Target: N-acetylglucosamine galactosamine PTS, EIIA, from Lactobacillaceae (possibly one domain of the protein): MQIIVTGHGQFGTGIESTVKLLAGSIKNVKYIDFTSEMNEDDLAERFASILKKDFHAVFFCDLVGGTPYKQAVLKKDKYDIAVVGGCNVGSLLEIGLQTDLTIATDVHEIAHKLIAATKVGAREFGTYQTQNTASGEDGI

Starting nanobody, with residues numbered sequentially along the chain: EVQLVESGGGQVETGGSLRLSCQASGSTDSIAFTAWFRQRPGKEREFVATIGTANGRTTYGSSVKGRFTISRDNAKSTVYLQMNSLKPEDTAVYYCYALAQGVLSWGQGTQVTVSS

Here is the predicted structure of the unmutated complex.
């Protein structure tokens, strides 16, 4: 399976630049921008072109309900797709490097892992696990 | 929280080899990846290598590919950087870092000096 990072402007290539800086690359991750020069049909065609190479994908979109998100949802009829909004580079790095996407088979399991990792990684300074037990688990 | 300690730095002649170690402690079972970066004198930080927990997958920076090898010993919670065919341009402070549960942890760095 693959993860497709996509969003408005240079969101896709912006996330890619952070991945390159911190980890070099993540196998089976693609980065697709929806720029001001594109219409939604251009984006849909780019999605179709990368889905032909691997029919199983998790779309990790910048925002729920934007054009990248909606075009990804439209691909569910033909392809094995999970669609997630609220893309975060921390969860992408964690799940993308903790999981072997070349052998993973359940797009919804990966989608749930991305969501959970995003929630864990979103923190205000001074609110960390050693002071609070999130979800009832003991901190170390 | 994950604590990282680098070791194995030192001085070596051009063409020589060194092996750096990054020993992890704490919540090591949650590490998603471990990586090395370096900061050469007067230069910005440079990505060197990464190893993911999935199948030990590795990625290398273009300036070190083919000369450096990153590896992992899970029993010792240690990541290694084998540096071969060293050049004066490889002189830098080398840092390991790891991502675990959304938190990025860094070591203190180890100096590598390659004399011509």
């Amino acid at each position: 399976m693959q993860i497709i990072v996509t969003g408005h402007g240079q969101f896709g290539t912006g996330i890619e630049s952070t991945v390159k800086l911190l980890a070099g690359s993540i196998k089976n991750v693609k980065y697709i921008d929806f720029t001001s020069e594109m219409n939604e049909d251009d984006l849909a065609e780019r999605f179709a072109s990368i889905l032909k190479k691997d029919f199983h994908a998790v779309f990790f979109c910048d925002l729920v309900g934007g054009t990248p998100y909606k075009q990804a949802v439209l691909k569910k009829d033909k392809y094995d797709i999970a669609v997630v909004g609220g893309c975060n580079v921390g969860s992408l790095l964690e799940i993308g490097l903790q999981t072997d996407l070349t052998i993973a088979t359940d797009v919804h399991e990966i989608a749930h892992k991305l969501i959970a990792a995003t929630k864990v990684g979103a923190r205000e300074f001074g609110t960390y696990q050693t002071q609070n037990t999130a979800s009832g688990e003991d901190g170390i | 929280e994950v604590q990282l300690v680098e070791s194995g730095g030192g001085q070596v002649e051009t063409g020589g080899s060194l092996r750096l170690s990054c020993q992890a402690s704490g919540s090591t079972d949650s590490i998603a990846f471990t990586a090395w970066f370096r900061q050469r004198p007067g230069k910005e930080r440079e990505f060197v290598a990464t190893i993911g927990t999935a199948n030990g997958r590795t990625t290398y920076g273009s300036s070190v590919k083919g000369r450096f090898t990153i590896s992992r010993d899970n029993a010792k919670s240690t990541v290694y950087l084998q540096m071969n065919s060293l050049k004066p341009e490889d002189t830098a402070v080398y840092y390991c870092y790891a991502l675990a549960q959304g938190v990025l942890s860094w070591g203190q760095g180890t100096q590598v000096t390659v004399s011509s």

The structures and the effects on binding described here were all computed, none was measured, and any of them could be mistaken.

### Trial 1: Y97E and L99Y

Two edits were made together in CDR3 of the nanobody. Tyr97 used its side chain to hydrogen-bond the backbone of target Leu22 and also lay against that leucine. Leu99, two positions along, rested on target Leu93 and Glu94. Y97E put a negative charge in place of an aromatic ring, and L99Y put a larger, partly polar ring in place of a compact greasy side chain.

The pair was predicted to diminish binding strongly, so the starting design remained the current lead. Neither new side chain was placed with confidence, which leaves no new contacts to describe. A likely factor is that a charged glutamate is a poor partner for a leucine, but the trial cannot divide the loss between the two edits.

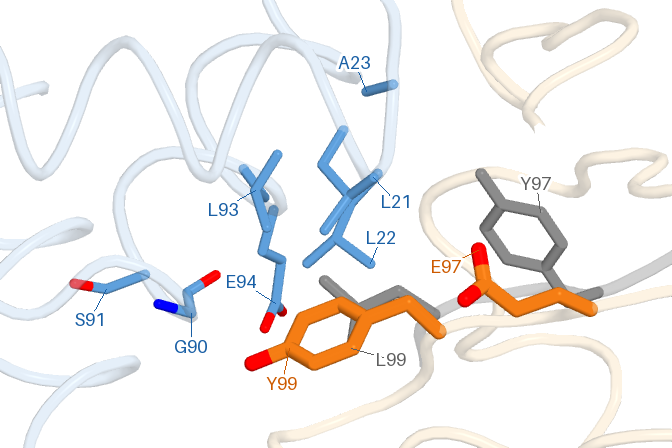
Close-up of Y97E and L99Y, with the old side chains in gray, the new ones in orange and target residues Leu21, Leu22, Ala23, Gly90, Ser91, Leu93 and Glu94 in blue. Throughout, dashed lines are the polar contacts of just the one model drawn; a bond that most other predictions lack is treated as absent in the text.

### Trial 2: A32K and G52F

Ala32, in CDR1, sat against target Glu94 and Gln98. Gly52, in CDR2, made only slight contact with target Leu97. A32K introduced a long, positively charged side chain, and G52F introduced a large aromatic one where there had been no side chain at all.

In silico, this version underperformed the current lead by a wide margin, and neither edit was kept. The model gave no reliable position for Lys32 or Phe52. Lysine's charge is opposite to that of Glu94, so charge alone does not account for the result. Both edits added considerable bulk, and crowding is a plausible reason, though either one could have been responsible.

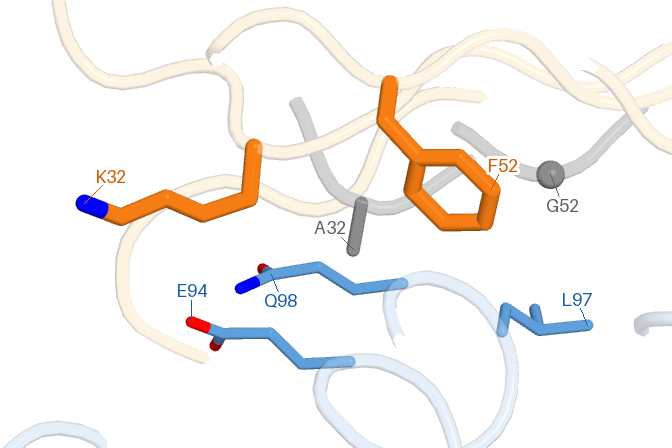
Close-up of A32K and G52F, with target residues Glu94, Leu97 and Gln98 drawn.

### Trial 3: T59D

Thr59, near the end of CDR2, packed against target Gly24. T59D exchanged this small, neutral side chain for a negatively charged one of similar size.

The edit was computed to be neutral, about level with the current lead, and it was not carried forward. Asp59 was modelled hydrogen-bonding to target Ser25, both to its backbone and to its side chain, while the packing on Gly24 was no longer seen. The new polar contacts may simply have offset the packing that was lost.

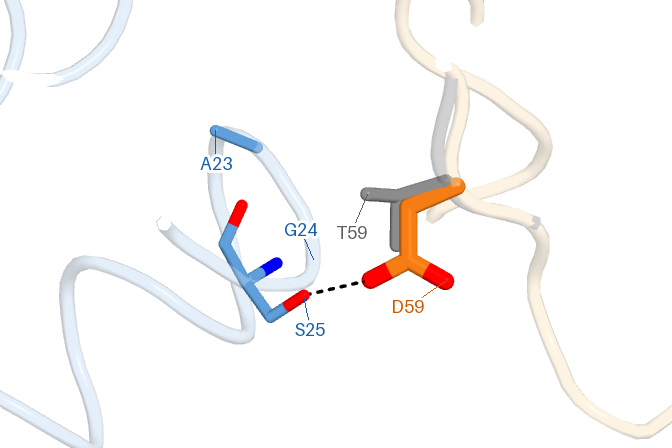
Close-up of T59D, with target residues Ala23, Gly24 and Ser25 drawn.

### Trial 4: F33P and R57V

Phe33, in CDR1, packed its ring on target Leu93 and Leu97. Arg57, in CDR2, lay against target Lys27, which carries the same positive charge. F33P removed the aromatic ring, and R57V replaced the charged side chain with a small hydrophobic one.

Together the edits were computed to be highly unfavorable, and the current lead stood. Neither new residue had a dependable modelled position. R57V took away a clash of like charges, which might have been expected to help, so the loss of the ring between two leucines is the more natural suspect. That remains an inference, because the edits were not separated.

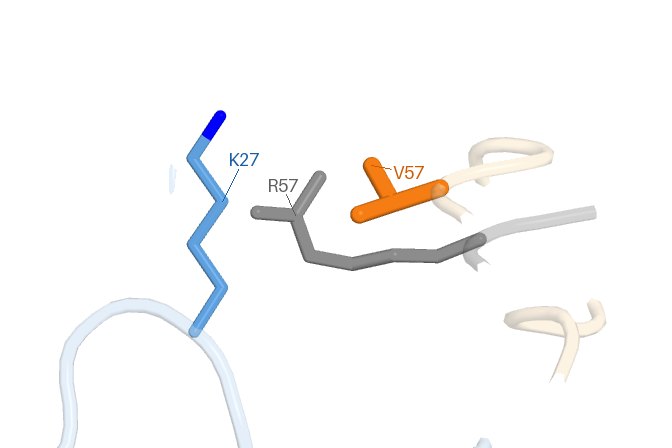
Close-up of R57V, with target residue Lys27 drawn.

### Trial 5: A35Q and N55E

Ala35, in CDR1, came only lightly into contact with target Leu22. Asn55, in CDR2, hydrogen-bonded to the side chain of target Asp100 and packed against it. A35Q brought in a longer polar side chain, and N55E turned a neutral amide into a negatively charged acid.

The double edit was predicted to diminish binding severely, and the current lead was unchanged. The model could not settle either new side chain. Glu55 would bring a negative charge towards the negative Asp100, and repulsion between them is a reasonable explanation, although A35Q may have contributed as well.

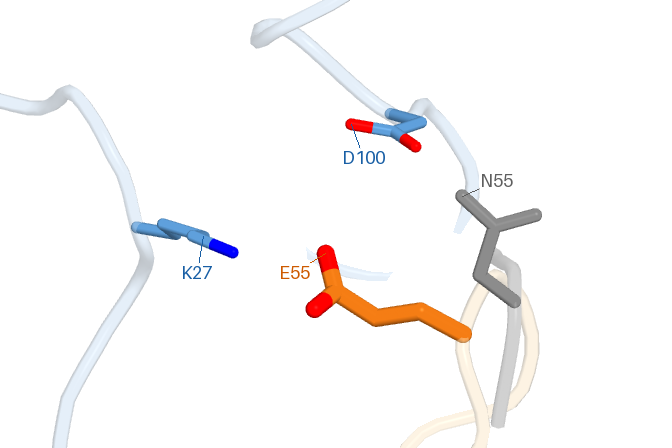
Close-up of N55E, with target residues Lys27 and Asp100 drawn.

### Trial 6: Y97V

This trial returned to Tyr97, whose side chain hydrogen-bonded to the backbone of target Leu22 and packed on the same residue. Y97V was the only edit, and it left a small hydrophobic side chain with no polar group.

The valine version underperformed in silico, plainly though not drastically, and Tyr97 was retained in the current lead. Val97 had no trustworthy position in the model. Valine is hydrophobic enough for a leucine, but its side chain cannot form a hydrogen bond and is much smaller than tyrosine's. With no second edit present, the predicted loss belongs to this position.

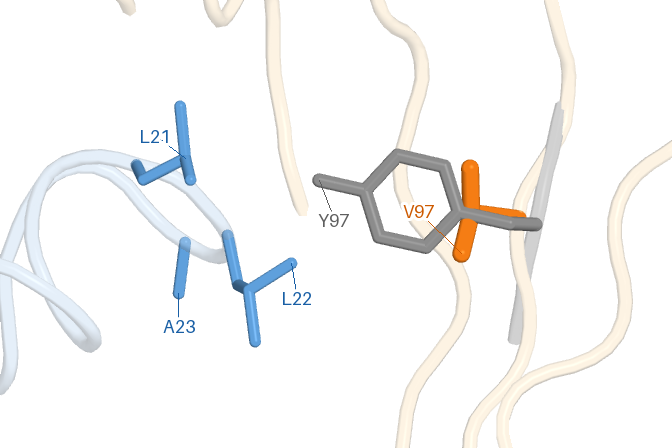
Close-up of Y97V, with target residues Leu21, Leu22 and Ala23 drawn.

### Trial 7: S30R and T59S

Ser30, in CDR1, skimmed target Glu94 and Gln98, and Thr59 packed on target Gly24. S30R added a long, positively charged side chain near Glu94, while T59S merely trimmed a methyl group.

The combination was computed to be neutral, and neither edit entered the current lead. Arg30 made only passing contact with Glu94. Ser59 lightly touched Ala23, Gly24 and Ser25 of the target. With contacts this slight before and after at position 30, and so small a change at position 59, little difference would be expected.

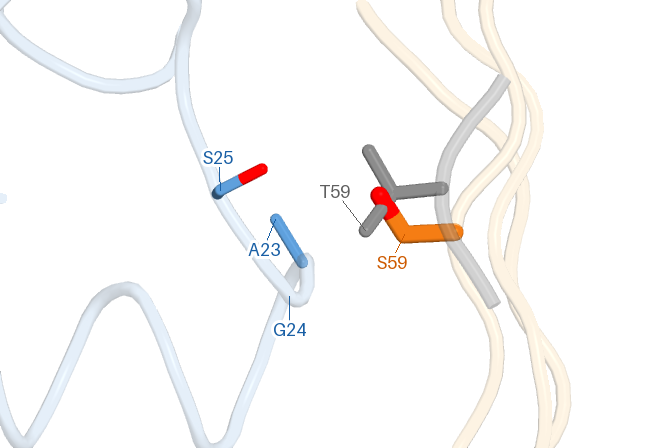
Close-up of T59S, with target residues Ala23, Gly24 and Ser25 drawn.

### Trial 8: S30A

Here Ser30 was changed alone. Its contacts with target Glu94 and Gln98 were slight, and S30A removed its only polar group.

Predicted binding stayed about where it was, so the current lead kept its serine. Ala30 made a faint contact with Gln98 and none with Glu94. The serine's hydroxyl therefore seems to have contributed little, in keeping with a residue at the fringe of the interface.

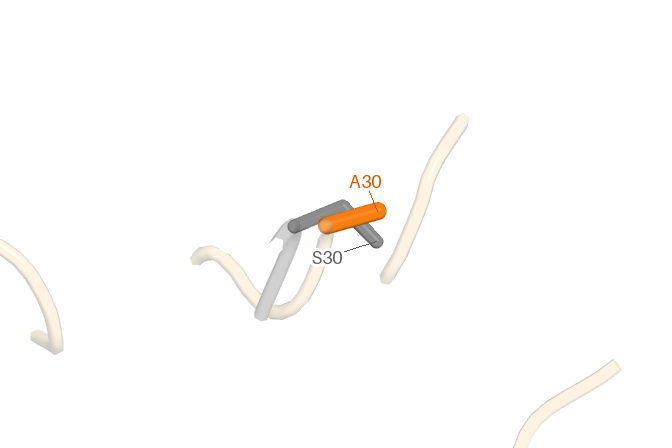
Close-up of S30A, a position with no target residue near enough to be drawn.

### Trial 9: A54K and R57H

Ala54, in CDR2, packed on target Gln98, and Arg57 still lay against the like-charged Lys27. A54K lengthened the side chain and gave it a positive charge. R57H replaced a fully charged side chain with a ring that is mostly neutral at physiological pH.

This pair outperformed the current lead in silico, and both edits were carried forward. Lys54 kept only a light contact with Gln98, whereas His57 lightly touched Ser25, Ile26, Lys27 and Leu97 of the target. Binder Asn55, itself unedited, gained packing on target Thr99. Less repulsion at Lys27 is a sensible reading of R57H, but the share owed to A54K is unknown.

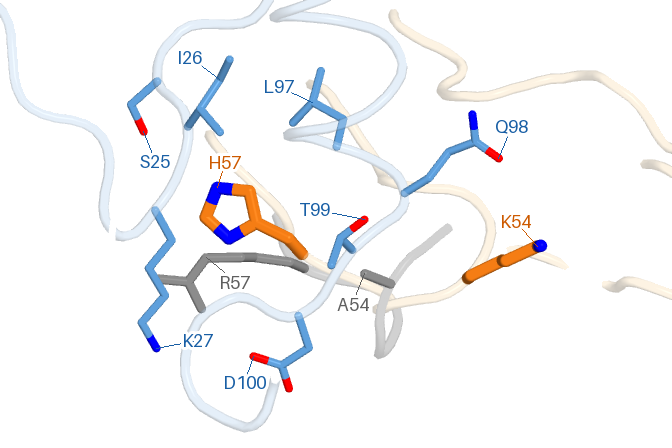
Close-up of A54K and R57H, with target residues Ser25, Ile26, Lys27, Leu97, Gln98, Thr99 and Asp100 drawn.

### Trial 10: T50Y and H57D

In the current lead, Thr50 of CDR2 hydrogen-bonded through its side chain to the backbone of target Ala23 and packed on Ala23 and Leu97. His57 had its light contacts around Lys27. T50Y substituted a large aromatic side chain for a small one, and H57D substituted a negative charge for the histidine.

Binding was predicted to fall sharply, and the current lead kept Thr50 and His57. Neither replacement was modelled with confidence. Asp57 has the charge opposite to Lys27, so simple electrostatics would not predict a loss there. Tyrosine's much greater size at position 50 may have been harder to accommodate, but the trial does not prove it.

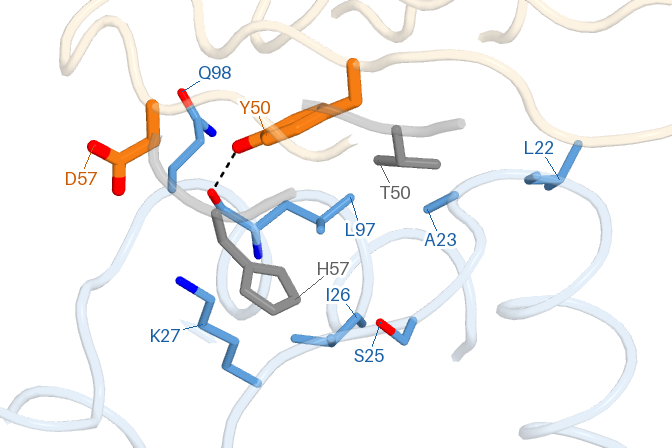
Close-up of T50Y and H57D, with target residues Leu22, Ala23, Ser25, Ile26, Lys27, Leu97 and Gln98 drawn.

### Trial 11: A32R and Y97I

Ala32 was still packed on target Glu94 and Gln98, and Tyr97 still held the backbone of target Leu22. A32R introduced a long, positively charged side chain, and Y97I a hydrophobic one unable to hydrogen-bond.

The two edits were computed to be very unfavorable, and neither was adopted. Both new side chains lacked a confident placement. Losing the hydrogen-bonding group at position 97 is a likely part of the cause, as in the valine trial, while the added bulk at position 32 cannot be ruled in or out.

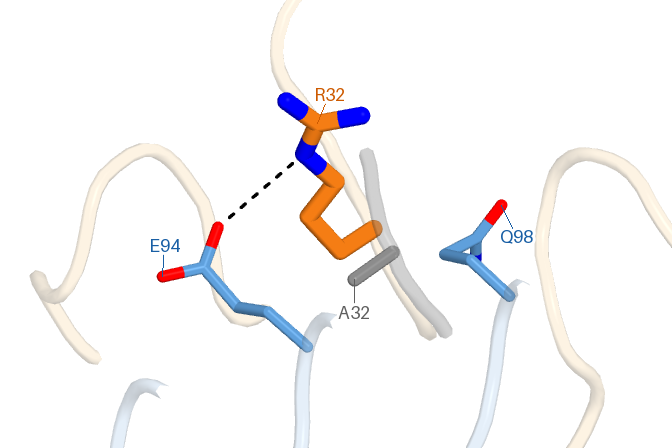
Close-up of A32R, with target residues Glu94 and Gln98 drawn.

### Trial 12: Q101R

Gln101, in CDR3, used its backbone to hydrogen-bond target Glu94 and Arg123, and it packed on target Val120. Q101R changed the side chain to a longer, positively charged one.

The result was level with the current lead, which kept its glutamine. Arg101 had the same modelled contacts as Gln101: the backbone hydrogen bonds to Glu94 and Arg123, and the packing on Val120. Since those hydrogen bonds come from the backbone, it makes sense that a new side chain could leave them intact.

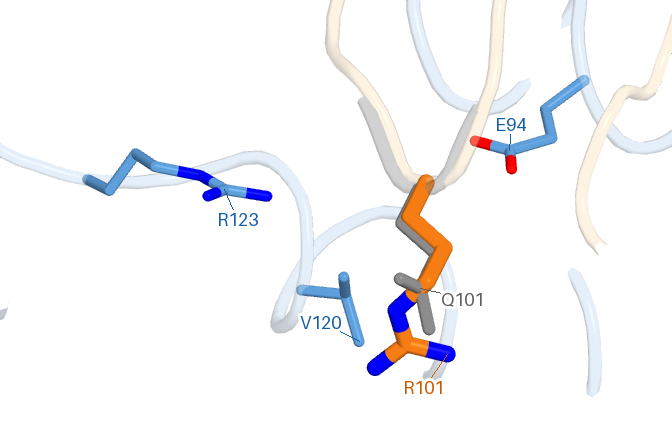
Close-up of Q101R, with target residues Glu94, Val120 and Arg123 drawn.

### Trial 13: F33V and T50Y

In the current lead, Phe33 packed on target Leu97, while Thr50 packed on Ala23 and Leu97 and hydrogen-bonded to the backbone of Ala23. F33V shrank the first side chain, and T50Y enlarged the second.

This exchange was predicted to diminish binding, and the current lead remained in place. Val33 and Tyr50 both packed on Leu97, but the hydrogen bond to Ala23 was gone. Binder Asn55 moved its hydrogen bond from the backbone of Thr99 to that of Gln98 and lost its packing on Thr99 and Asp100. The lost polar contact at Ala23 may explain part of the decline, though the smaller side chain at position 33 could matter too.

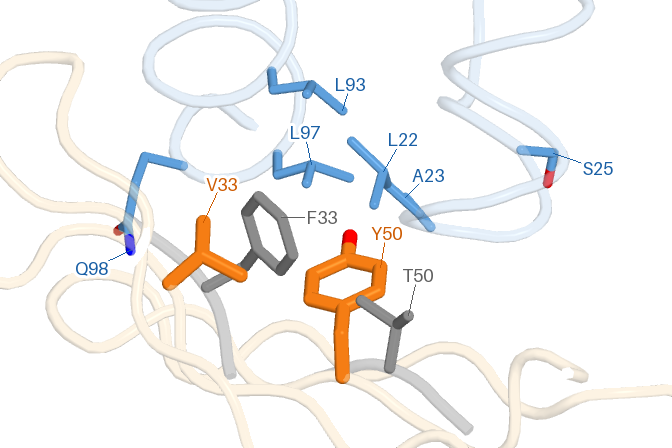
Close-up of F33V and T50Y, with target residues Leu22, Ala23, Ser25, Leu93, Leu97 and Gln98 drawn.

### Trial 14: T50R

Thr50 was now replaced on its own. It bonded to the backbone of target Ala23 and packed on Ala23 and Leu97. T50R offered a longer side chain with a positive charge and more capacity for hydrogen bonds.

Even so, the arginine version underperformed the current lead in silico and was set aside. Arg50 hydrogen-bonded to the backbones of both Ala23 and Ser25 and kept the packing on Ala23 and Leu97. His57 gained packing on Asp100, while Asn55 lost its packing on Thr99 and Asp100. The contacts at position 50 improved on paper, so they do not explain the lower prediction.

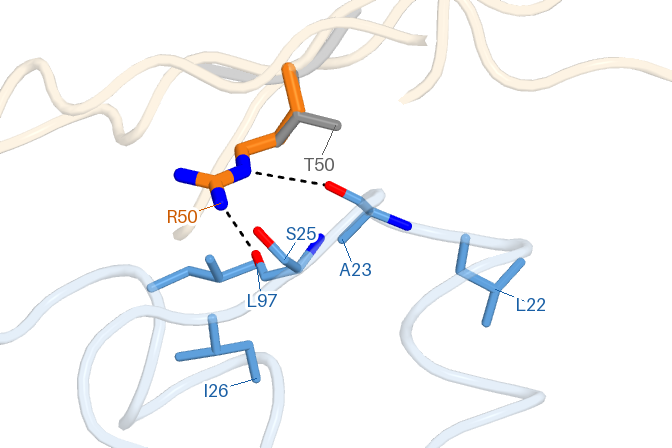
Close-up of T50R, with target residues Leu22, Ala23, Ser25, Ile26 and Leu97 drawn.

### Trial 15: T50R and T59D

The same arginine appeared again, this time with T59D. Thr50 had the contacts just described, and Thr59 in the current lead packed on target Gly24 and hydrogen-bonded to the side chain of Ser25.

Together the edits were computed to be favorable, and both became part of the current lead. Arg50 again bonded to the backbones of Ala23 and Ser25 and packed on Ala23 and Leu97, and Asp59 bonded to the backbone of Ser25. Phe33 gained packing on Ala23, and His57 on Asp100. The binder's new positive and negative charges may balance each other, which would fit the poorer showing of Arg50 alone, though no direct contact between the two is established.

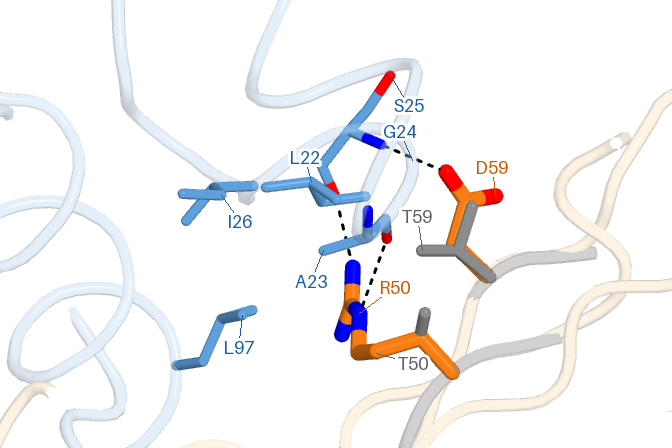
Close-up of T50R and T59D, with target residues Leu22, Ala23, Gly24, Ser25, Ile26 and Leu97 drawn.

### Trial 16: Y97Q and Q101I

Tyr97 hydrogen-bonded to the backbone of target Leu22 and packed on it, and the backbone of Gln101 bonded to target Glu94 and Arg123. Y97Q kept a polar side chain but dropped the ring. Q101I replaced a polar side chain with a hydrophobic one.

The model predicted a large loss of binding, and the current lead was left as it was. Neither residue could be placed confidently. Glutamine can form hydrogen bonds, so the missing aromatic surface is one possible reason, but Q101I may also have played a part.

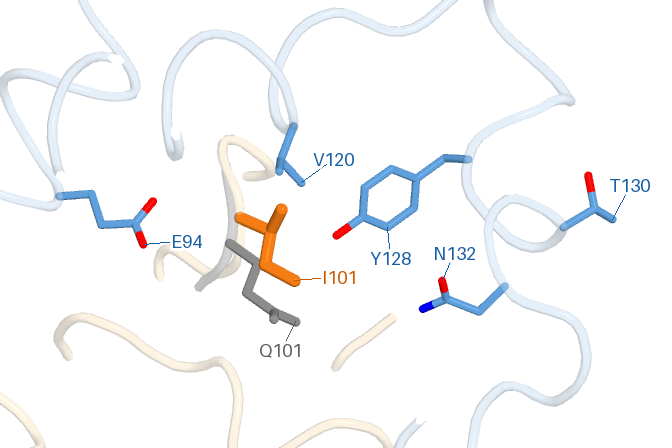
Close-up of Q101I, with target residues Glu94, Val120, Tyr128, Thr130 and Asn132 drawn.

### Trial 17: G52V

Gly52, which has no side chain, made only slight contact with target Leu97. G52V gave this CDR2 position a small, branched hydrophobic group.

The edit was predicted to boost binding, and Val52 joined the current lead. It packed on Leu97 and Gln98. Some neighboring contacts disappeared: Arg50 no longer packed on Leu97, Asn55 lost its hydrogen bond to the backbone of Thr99, and His57 lost its packing on Asp100. Hydrophobic contact with Leu97 is the likeliest source of the gain, and it apparently outweighed those losses.

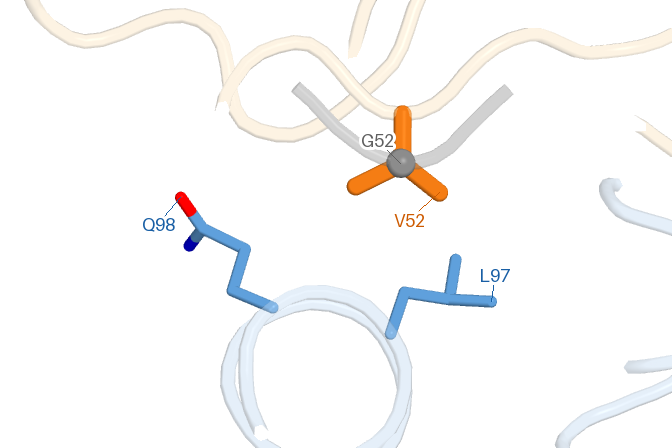
Close-up of G52V, with target residues Leu97 and Gln98 drawn.

### Trial 18: R50T

Arg50 hydrogen-bonded to the backbones of target Ala23 and Ser25 and packed on Ala23. R50T put the original threonine back while Val52 and Asp59 stayed in place.

The reversion was computed to be strongly unfavorable, and the current lead kept its arginine. Thr50 still packed on Ala23 but made neither hydrogen bond. Losing both polar contacts offers a straightforward explanation, and it also left Asp59 without a nearby positive partner on the binder.

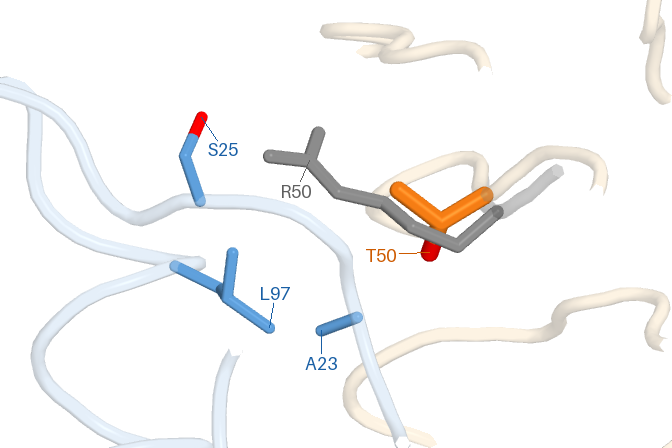
Close-up of R50T, with target residues Ala23, Ser25 and Leu97 drawn.

### The resulting design

The best design overall was the one reached with G52V. It differed from the start by T50R, G52V, A54K, R57H and T59D, all in or beside CDR2, and was predicted to bind far better than the start, with a confidently modelled interface.

Final sequence: EVQLVESGGGQVETGGSLRLSCQASGSTDSIAFTAWFRQRPGKEREFVARIVTKNGHTDYGSSVKGRFTISRDNAKSTVYLQMNSLKPEDTAVYYCYALAQGVLSWGQGTQVTVSS

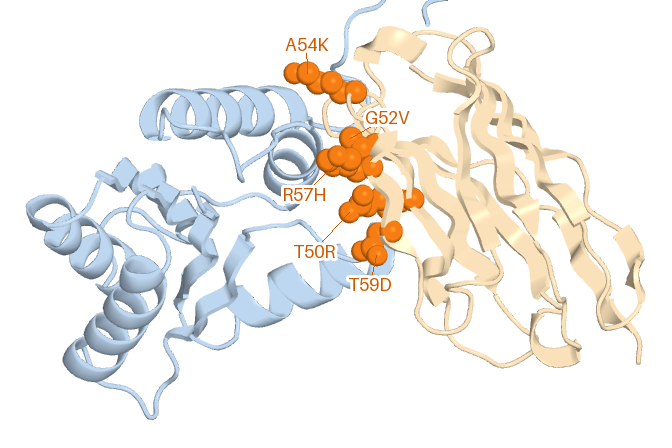
The whole final complex, with the target in pale blue, the binder in pale orange and the side chains that differ from the start shown as orange spheres.

### What this target wants from a binder

The predictions favor a binder that covers the target's leucine-rich surface with hydrophobic and aromatic groups and reaches the neighboring loop with polar ones. Position 97 gave the clearest lesson. Tyrosine both packed on Leu22 and bonded to its backbone, and valine alone was predicted to be worse. Glutamate, isoleucine and glutamine also fared badly, though each came with another edit. Phe33 and Leu99 appear to suit Leu93 and Leu97, but their replacements were only ever tried in pairs, so the case for keeping them is weaker. Phe47, which packed around Leu22 and Ala23, was never varied.

In CDR2, a small hydrophobic side chain at position 52 was favored against Leu97. Phenylalanine there belonged to a failed pair, so its size is a caution rather than a proven fault. Position 50 depended on its surroundings: arginine was unfavorable alone, favorable alongside Asp59, and costly to remove once Asp59 and Val52 were present. Asp59 was neutral by itself in the starting design. The two are best considered together, as polar partners for the Ala23 to Ser25 stretch.

Charge near the edges deserves care. Histidine at position 57 was part of a favorable pair and avoids placing a full positive charge beside Lys27, while a negative charge at position 55 is doubtful near Asp100. Large, charged side chains at position 32 appeared only in failed pairs, so a small residue is the safer choice. Position 30 tolerated change, and position 101 accepted arginine, probably because its key hydrogen bonds come from the backbone. Above all, the predictions advise against giving up Tyr97, or taking Arg50 away from Asp59.